User: The target is a type II toxin-antitoxin system HicB family antitoxin from Chloroflexota, possibly one domain of it: MNVDDYLQRPYTRILESDETGGWSARVLELEGCFSGGDTPDEANRNLSEAMSLWIEFQLEHGYEIPEPIDPATRWDEEDAPAARREAAPAA
The starting nanobody, numbered sequentially along its chain, is: QVQLQESGGGLVQAGGSLRLSCAASGNLSSFIAVGWYRQAPGKEREFVAGIVRGTGAHYADSVKGRFTISRDNAKNTVYLQMNSLKPEDTAVYYCAVGKIGVSLFTPPMDYWGQGTQVTVSS

The predicted pose of the binder on its target:
């Protein structure tokens, strides 16, 4: 997989505003992958750049890249309606 | 826009200490990383120390145990405490900030200071 392939995978992004009015973003699965911005859109765009650098460094050094946490697993941990759960597995 | 101004450089004897300061003008709330770099005559600029929000302080191997980076958010200022200075620490020291933080090191920085000279005599 190349960097672009990793960027399309379902990694979890966390965006937060701080008390000074700026925005920070991080990738849940990728420890040490952070960005900032004046707006959430800027922080998110910068996060994609941070991810590219993070992944490129790992690939260049042969280091492991964590897998995304499965969003479906998070749904199973929430109070999802039983009918939707049953229908989803039949697909 | 952000402007950075370093201070605290000077001439010091080997084994001595200096504390560098980096005062920021403007809003730093959008930046995730702040660091110190240095450039000796005839050499490329090299990383010295940095703080990435959420991961803490990071150091080049050549300065670990001797240098300490810290930040005073109330004063909008970053410090580099340099102890046990050696002649090879002689360089112009630059402060920089960036909107990209990677704990593996040294993403492109967005703004740089003008630099402060540190000279360590033997």
């Amino acid at each position: 997989m190349n960097v672009d392939d990793y960027l399309q995978r379902p990694y979890t992004r966390i965006l937060e505003s701080d008390e000074t009015g700026g925005w920070s973003a991080r990738v849940l699965e990728l420890e040490g992958c952070f960005s900032g911005g004046d707006t959430p859109d800027e922080a998110n765009r910068n996060l994609s750049e941070a991810m590219s650098l993070w992944i490129e460094f790992q690939l260049e050094h042969g280091y492991e890249i964590p897998e995304p946490i499965d969003p479906a697993t998070r749904w199973d941990e929430e109070d999802a309606p039983a009918a939707r759960r049953e229908a989803a597995p039949a697909a | 826009q952000v402007q950075l101004q370093e201070s605290g450089g000077g001439l010091v004897q080997a084994g001595g200490s200096l504390r560098l300061s980096c005062a920021a003008s403007g809003n730093l709330s959008s930046f995730i990383a702040v660091g110190w770099y240095r450039q000796a005559p005839g050499k490329e600029r090299e990383f010295v120390a940095g703080i990435v929000r959420g991961t803490g302080a990071h150091y080049a191997d050549s300065v670990k145990g001797r240098f300490t980076i810290s930040r005073d958010n109330a004063k909008n200022t970053v410090y580099l405490q340099m102890n046990s200075l050696k002649p090879e620490d002689t360089a112009v020291y630059y402060c920089a900030v960036g909107k990209i933080g990677v704990s593996l090191f040294t993403p492109p920085m967005d703004y740089w200071g003008q630099g402060t000279q540190v000279t360590v005599s033997s």
Where is the site?

Expert: It spans the target's strands around Ser24 and Phe34 to Gly37, nearby loops carrying Asp18, Thr20 and Asp38, and a helical face from Glu42 to Phe57. All structures and binding effects here are computed, not measured, and reflect how a structure prediction model rates the interface.

User: The starting nanobody has no reliable pose, so its contacts are unknown. What about serine 29 to proline in CDR1, with glycine 101 to leucine and serine 103 to arginine in CDR3?

Expert: The modelled interaction gets stronger, making this the best design so far. Pro29 rests on target Thr20. Leu101 packs against target Phe34, their backbones hydrogen bonding, while Arg103 lies on target Phe57 and hydrogen bonds to Gln58. The larger CDR3 side chains may anchor the loop, though no mutation can be credited alone.

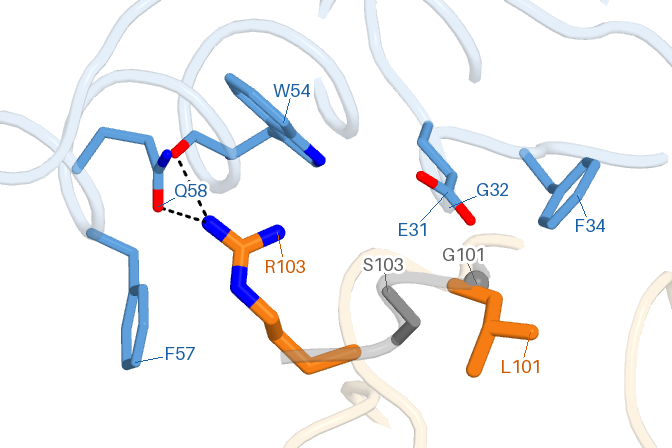
Glycine 101 to leucine and serine 103 to arginine near target Phe34, Phe57 and Gln58, with old side chains gray, new ones orange and target residues blue. The close-ups each come from a single predicted structure, whose polar contacts are dashed; the description keeps to bonds found in a majority of the models.

User: Next come serine 30 to histidine and, in CDR2, arginine 53 to histidine. Ser30 touches target Gly37 and Asp38; Arg53 salt bridges to target Asp18 and contacts Gly22 and Trp23.

Expert: The ranking holds about level, so neither is kept. His30 hydrogen bonds to target Asp18 and Thr20, while His53 merely packs on Asp18. The new bonds may offset the lost salt bridge.

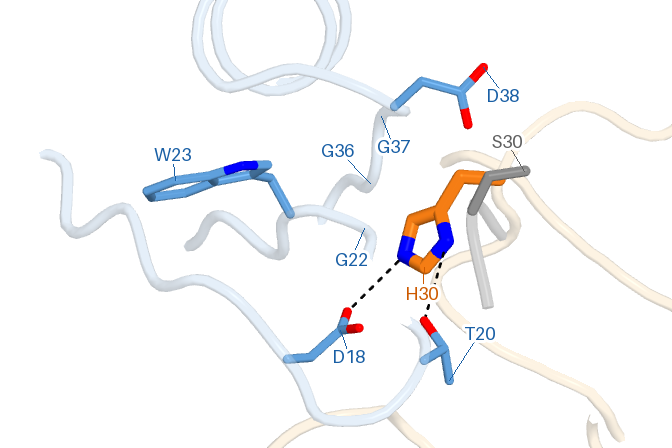
Serine 30 to histidine near target Asp18, Thr20 and Gly37.

User: What about serine 30 to arginine, threonine 55 to asparagine and isoleucine 100 to tryptophan? On the target, Ser30 meets Gly37 and Asp38, Thr55 meets Phe34, and Ile100 packs against Asn46, Glu49 and Ala50.

Expert: This variant underperforms in silico and has no dependable pose. Tryptophan may be too bulky against the helix, but any of the mutations could be responsible.

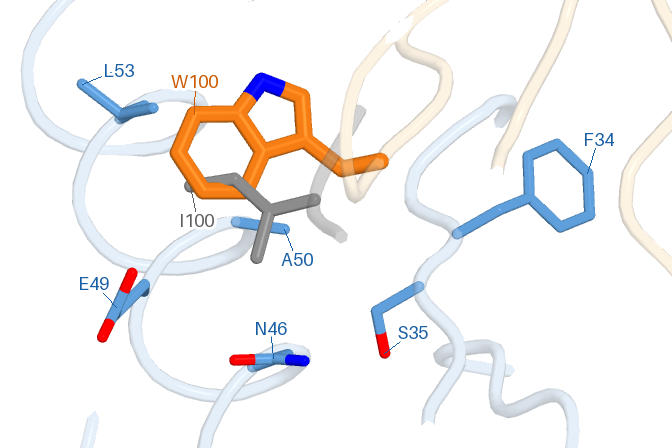
Isoleucine 100 to tryptophan near target Asn46, Glu49 and Ala50.

User: And histidine 58 to glutamate, at a CDR2 position with no consistent target contact?

Expert: It comes out ahead in the prediction and joins the best design so far. Glu58 makes no lasting contact either, so the contacts leave the gain unexplained.

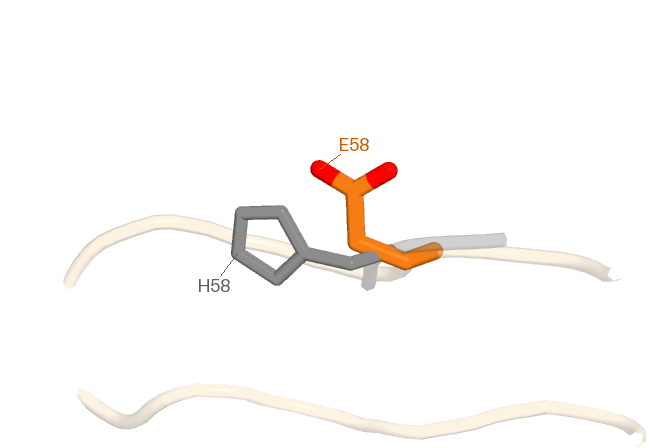
Histidine 58 to glutamate, with no target residue close enough to draw.

User: Pro29 sits on target Thr20, and Ile100 on the target helix. What happens with proline 29 to aspartate and isoleucine 100 to glutamine?

Expert: The pair is predicted to weaken binding greatly, and the pose becomes uncertain. Both trade nonpolar packing for polar groups, which may be costly to bury; their separate effects are unknown.

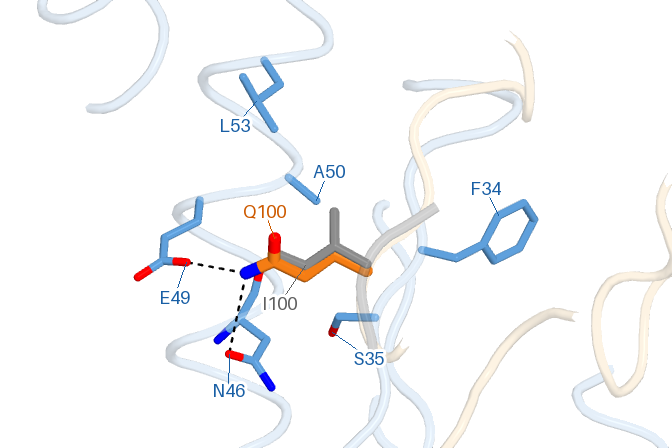
Isoleucine 100 to glutamine beside target Asn46, Glu49 and Ala50.

User: In CDR3, Val102 packs against target Ala50, Leu53 and Trp54. How does valine 102 to isoleucine fare?

Expert: The prediction hardly moves, and valine stays. Ile102 touches the same residues, so this hydrophobic patch seems to accept an extra methylene without rewarding it.

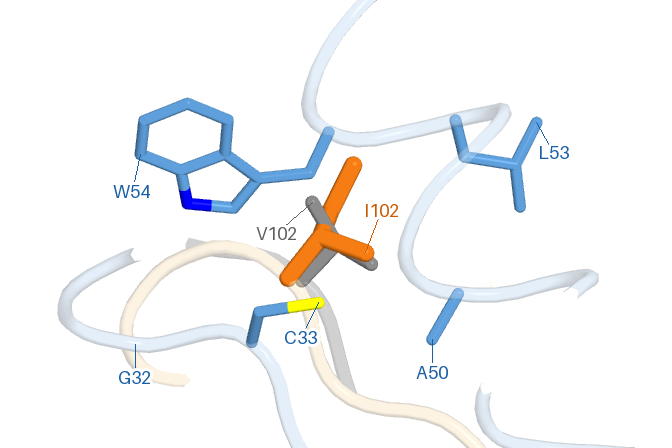
Valine 102 to isoleucine beside target Ala50, Leu53 and Trp54.

User: What about glycine 98 to serine with leucine 104 to glycine? Neither CDR3 residue touches the target consistently.

Expert: The modelled interaction gets much stronger, and both enter the best design so far. Neither new residue makes a steady contact. Elsewhere, framework Asn73 gains a hydrogen bond to target Thr20, and Arg53 stops packing on target Gly22. These small changes hardly explain the gain; CDR3 may adopt its bound shape more easily.

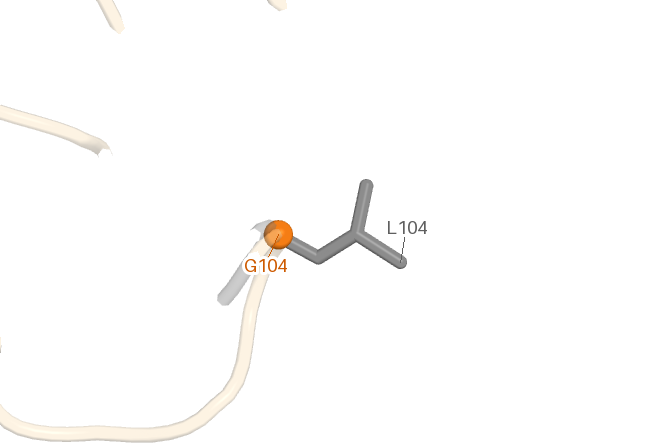
Leucine 104 to glycine, with no target residue within drawing range.

User: Back in CDR1, what of proline 29 to serine and isoleucine 32 to valine? Pro29 touches target Thr20, and Ile32 covers target Ser24, Phe34 and Ser35.

Expert: They rank about the same and are set aside. Ser29 hydrogen bonds to the backbone of target Gly22. Val32 loses target Ser24 but holds Phe34 and Ser35, which may be enough.

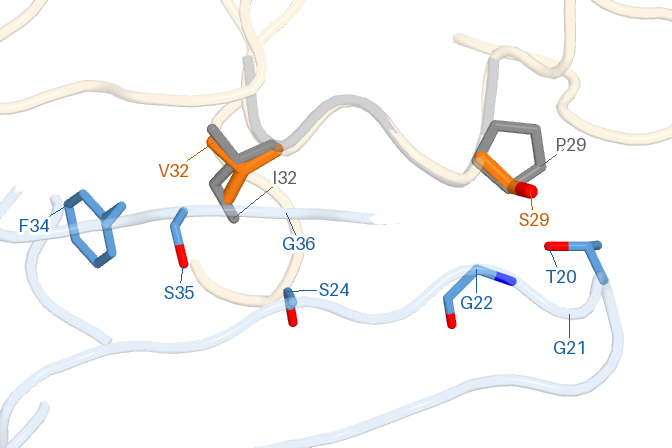
Isoleucine 32 to valine and proline 29 to serine near target Thr20, Gly22 and Phe34.

User: And valine 52 to isoleucine, where CDR2 packs on target Phe34?

Expert: Predicted binding is essentially unchanged, so valine remains. Ile52 meets the same ring, and either branched side chain apparently covers it adequately.

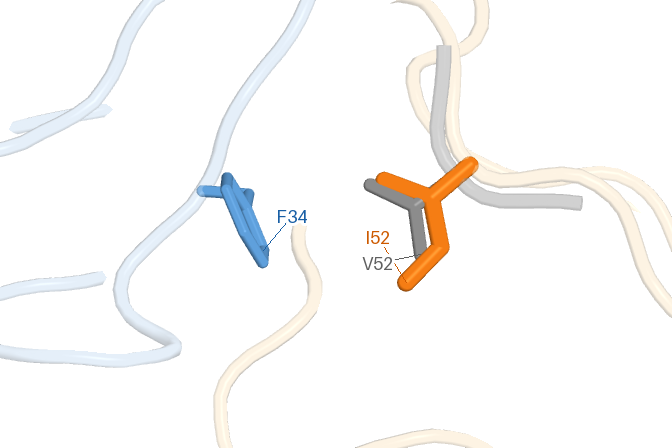
Valine 52 to isoleucine beside target Phe34.

User: The next trial pairs proline 29 to tryptophan, over target Thr20, with leucine 101 to tryptophan, where leucine packs on and backbone bonds to target Phe34.

Expert: It falls far behind in the prediction. Both tryptophans keep those contacts, but the nanobody's Asn27, Arg53 and Asn73 lose hydrogen bonds to target Asp38, Gly21 and Thr20, respectively. The large rings may disturb the surrounding fit.

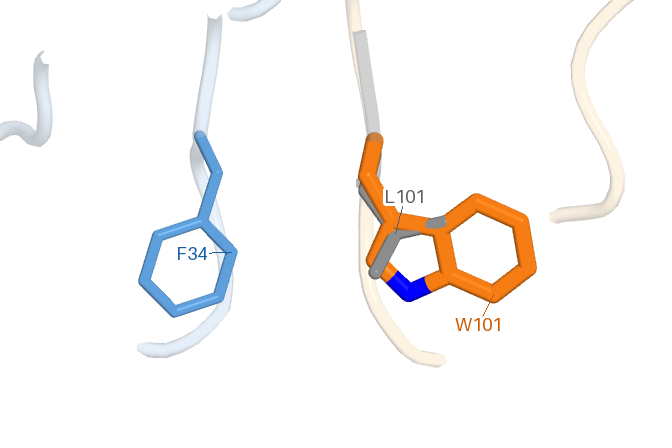
Leucine 101 to tryptophan beside target Phe34.

User: What about serine 30 to threonine, isoleucine 32 to leucine and arginine 53 to serine? Ser30 backbone bonds to target Gly37, Ile32 covers the target strands, and Arg53 binds target Asp18, Gly21 and Gly22.

Expert: This ranks far lower. Leu32 keeps its partners, but Thr30 bonds to target Asp38 instead of Gly37, and Ser53 only packs on target Asp18. The nanobody's Lys99 also loses its salt bridge to target Asp38. Thinning this polar network is a plausible cause, with no single mutation isolated.

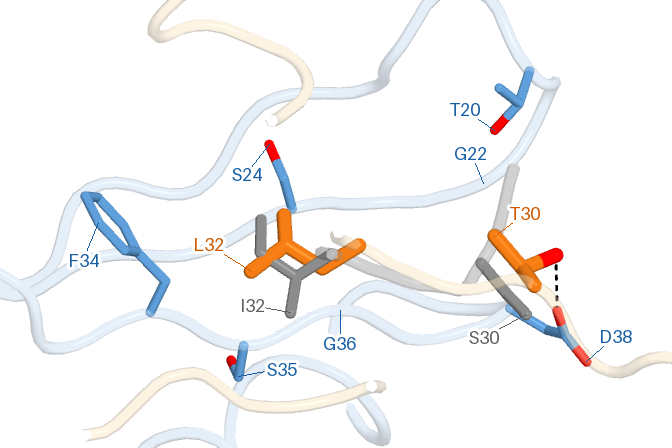
Serine 30 to threonine and isoleucine 32 to leucine near target Ser24, Phe34 and Asp38.

User: Val52 and Leu101 both pack on target Phe34. What do valine 52 to leucine and leucine 101 to arginine do?

Expert: The modelled interaction gets weaker. Leu52 still meets the ring, while Arg101 keeps the backbone bond but loses the packing. A charged side chain probably covers this aromatic surface poorly, though Leu52 may contribute.

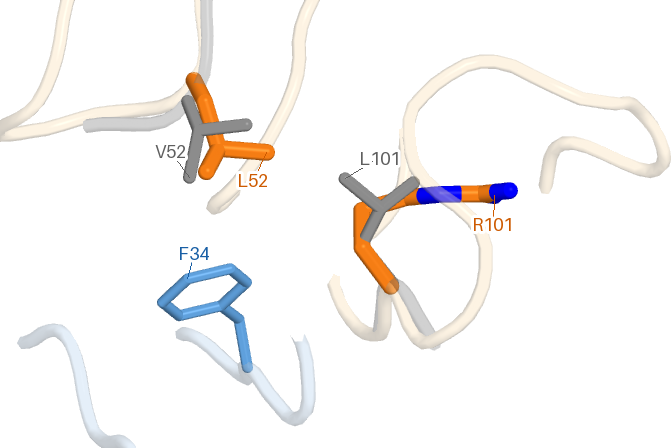
Leucine 101 to arginine and valine 52 to leucine around target Phe34.

User: And isoleucine 32 to alanine alone, over target Ser24, Phe34 and Ser35?

Expert: It is predicted to weaken binding. Ala32 reaches only target Phe34 and Ser35, and Arg53 and Asn73 lose bonds to target Gly21 and Thr20. Those losses also occur in the level-ranking valine variant, so alanine's smaller packing surface is the likelier cause.

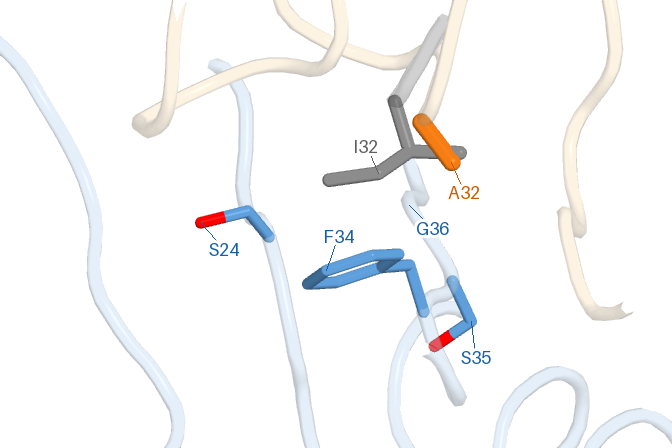
Isoleucine 32 to alanine near target Ser24, Phe34 and Ser35.

User: What about isoleucine 32 to glycine, on those same strands, with valine 102 to isoleucine, on target Ala50, Leu53 and Trp54?

Expert: The variant underperforms badly in silico. The pose shifts: Gly32 only grazes target Gly36, Ile102 loses target Ala50, and Asn27, Pro29 and Ser30 all lose target contacts. Since Ile102 alone is neutral in an earlier design, removing the side chain at 32 probably unseats CDR1.

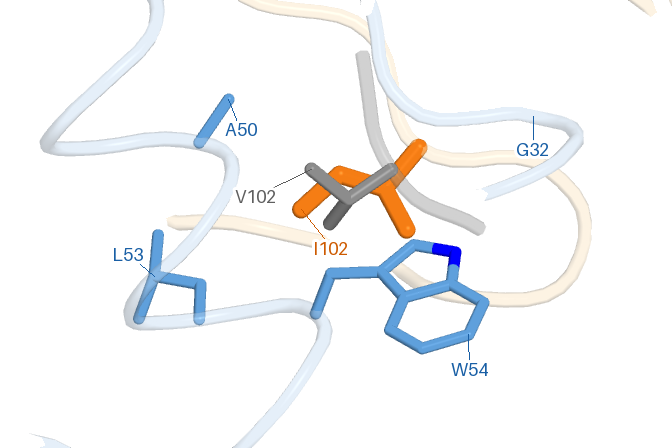
Valine 102 to isoleucine near target Ala50, Leu53 and Trp54.

User: Consider threonine 55 to leucine, lysine 99 to tyrosine and leucine 101 to tyrosine. Thr55 brushes target Phe34, and Leu101 packs on it. Lys99 backbone bonds to target Gly36 and salt bridges to Asp38 and Glu42.

Expert: Predicted binding weakens sharply, and no credible pose emerges. Tyrosine cannot replace lysine's charge beside the acidic pair, a likely cost, though the other mutations may matter too.

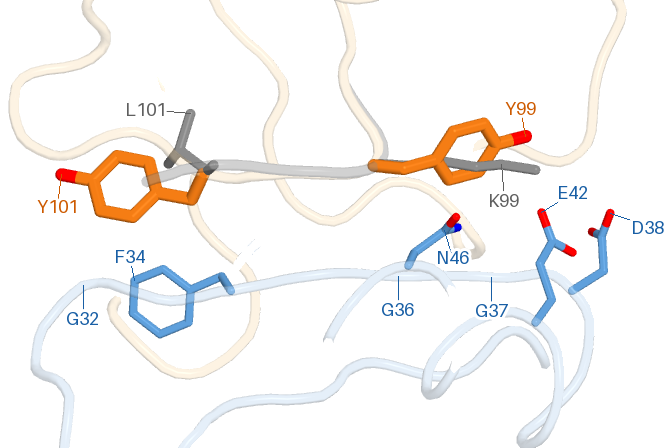
Leucine 101 to tyrosine and lysine 99 to tyrosine, overlaid on the earlier design's pose near target Phe34, Asp38 and Glu42.

User: At the same contacts with target Phe34, how about threonine 55 to methionine and leucine 101 to phenylalanine?

Expert: They come out behind in the prediction. Both pack on target Phe34, but Arg53 loses its bonds to target Gly21 and Gly22, and Arg103 leaves target Phe57 for Gly32. Extra bulk here may displace neighbouring contacts.

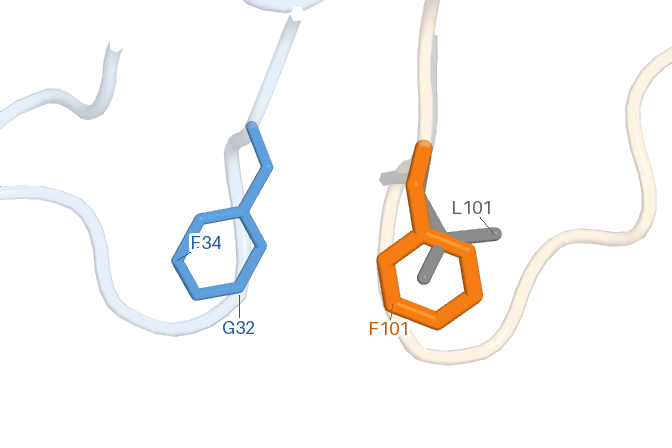
Leucine 101 to phenylalanine near target Gly32 and Phe34.

User: What does proline 29 to serine do by itself, given proline's packing on target Thr20?

Expert: The ranking is about even, and proline stays. Ser29 only skims target Thr20, Gly22 and Trp23, suggesting that proline's packing adds little in this design.

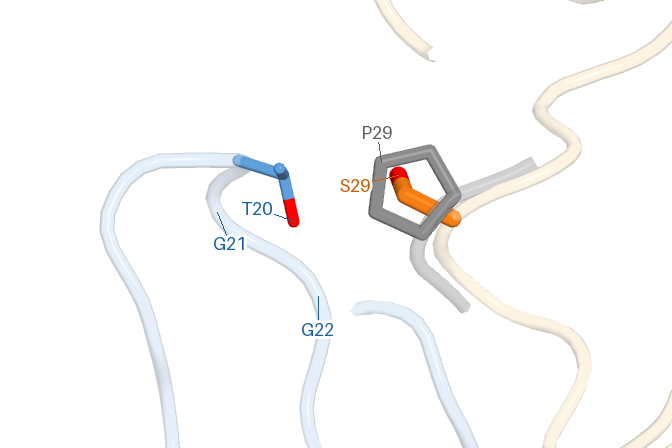
Proline 29 to serine near target Thr20, Gly21 and Gly22.

User: And serine 30 to arginine alone? Ser30 backbone bonds to target Gly37 and packs against Gly37 and Asp38.

Expert: It ranks lower. Arg30 keeps those contacts and adds salt bridges to target Asp38 and Glu42, but Lys99 loses its bridge to Asp38. The two positive side chains probably compete for one acidic patch.

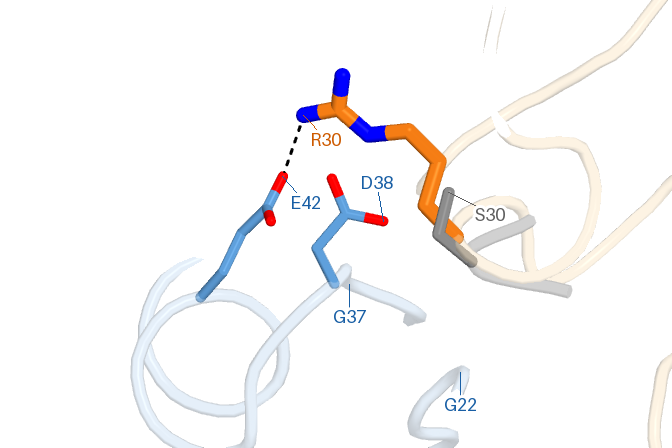
Serine 30 to arginine near target Gly37, Asp38 and Glu42.

User: Which design is best overall?

Expert: The one carrying Pro29, Glu58, Ser98, Leu101, Arg103 and Gly104. It ranks far above the start, with a confidently predicted interface: QVQLQESGGGLVQAGGSLRLSCAASGNLPSFIAVGWYRQAPGKEREFVAGIVRGTGAEYADSVKGRFTISRDNAKNTVYLQMNSLKPEDTAVYYCAVSKILVRGFTPPMDYWGQGTQVTVSS

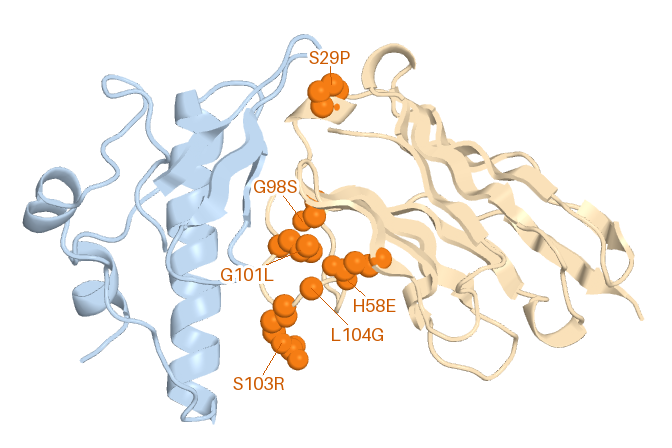
The whole final complex, with the target pale blue, the nanobody pale orange and side chains differing from the start as orange spheres.

User: What does this target want from a binder?

Expert: The predictions favor medium-sized aliphatic side chains around target Phe34: isoleucine or valine at nanobody positions 32 and 52, and leucine at 101. Against the target helix, they favor Ile100, valine or isoleucine at 102, and Arg103 on target Phe57.

The backbones of nanobody Ser30, Lys99 and Leu101 bond along the target's Phe34 to Gly37 strand. Lys99 supplies positive charge for target Asp38 and Glu42, as Arg53 does for target Asp18, while Asn27 and Asn73 add hydrogen bonds. Position 29 accepts proline or serine. Glu58 and the Ser98 and Gly104 pair are favored despite lacking steady contacts.

The predictions argue against alanine or glycine at 32 and arginine at 30. Aromatic or charged residues at 101, tryptophan or glutamine at 100, and tyrosine at 99 also look best avoided, though those appear only alongside other mutations.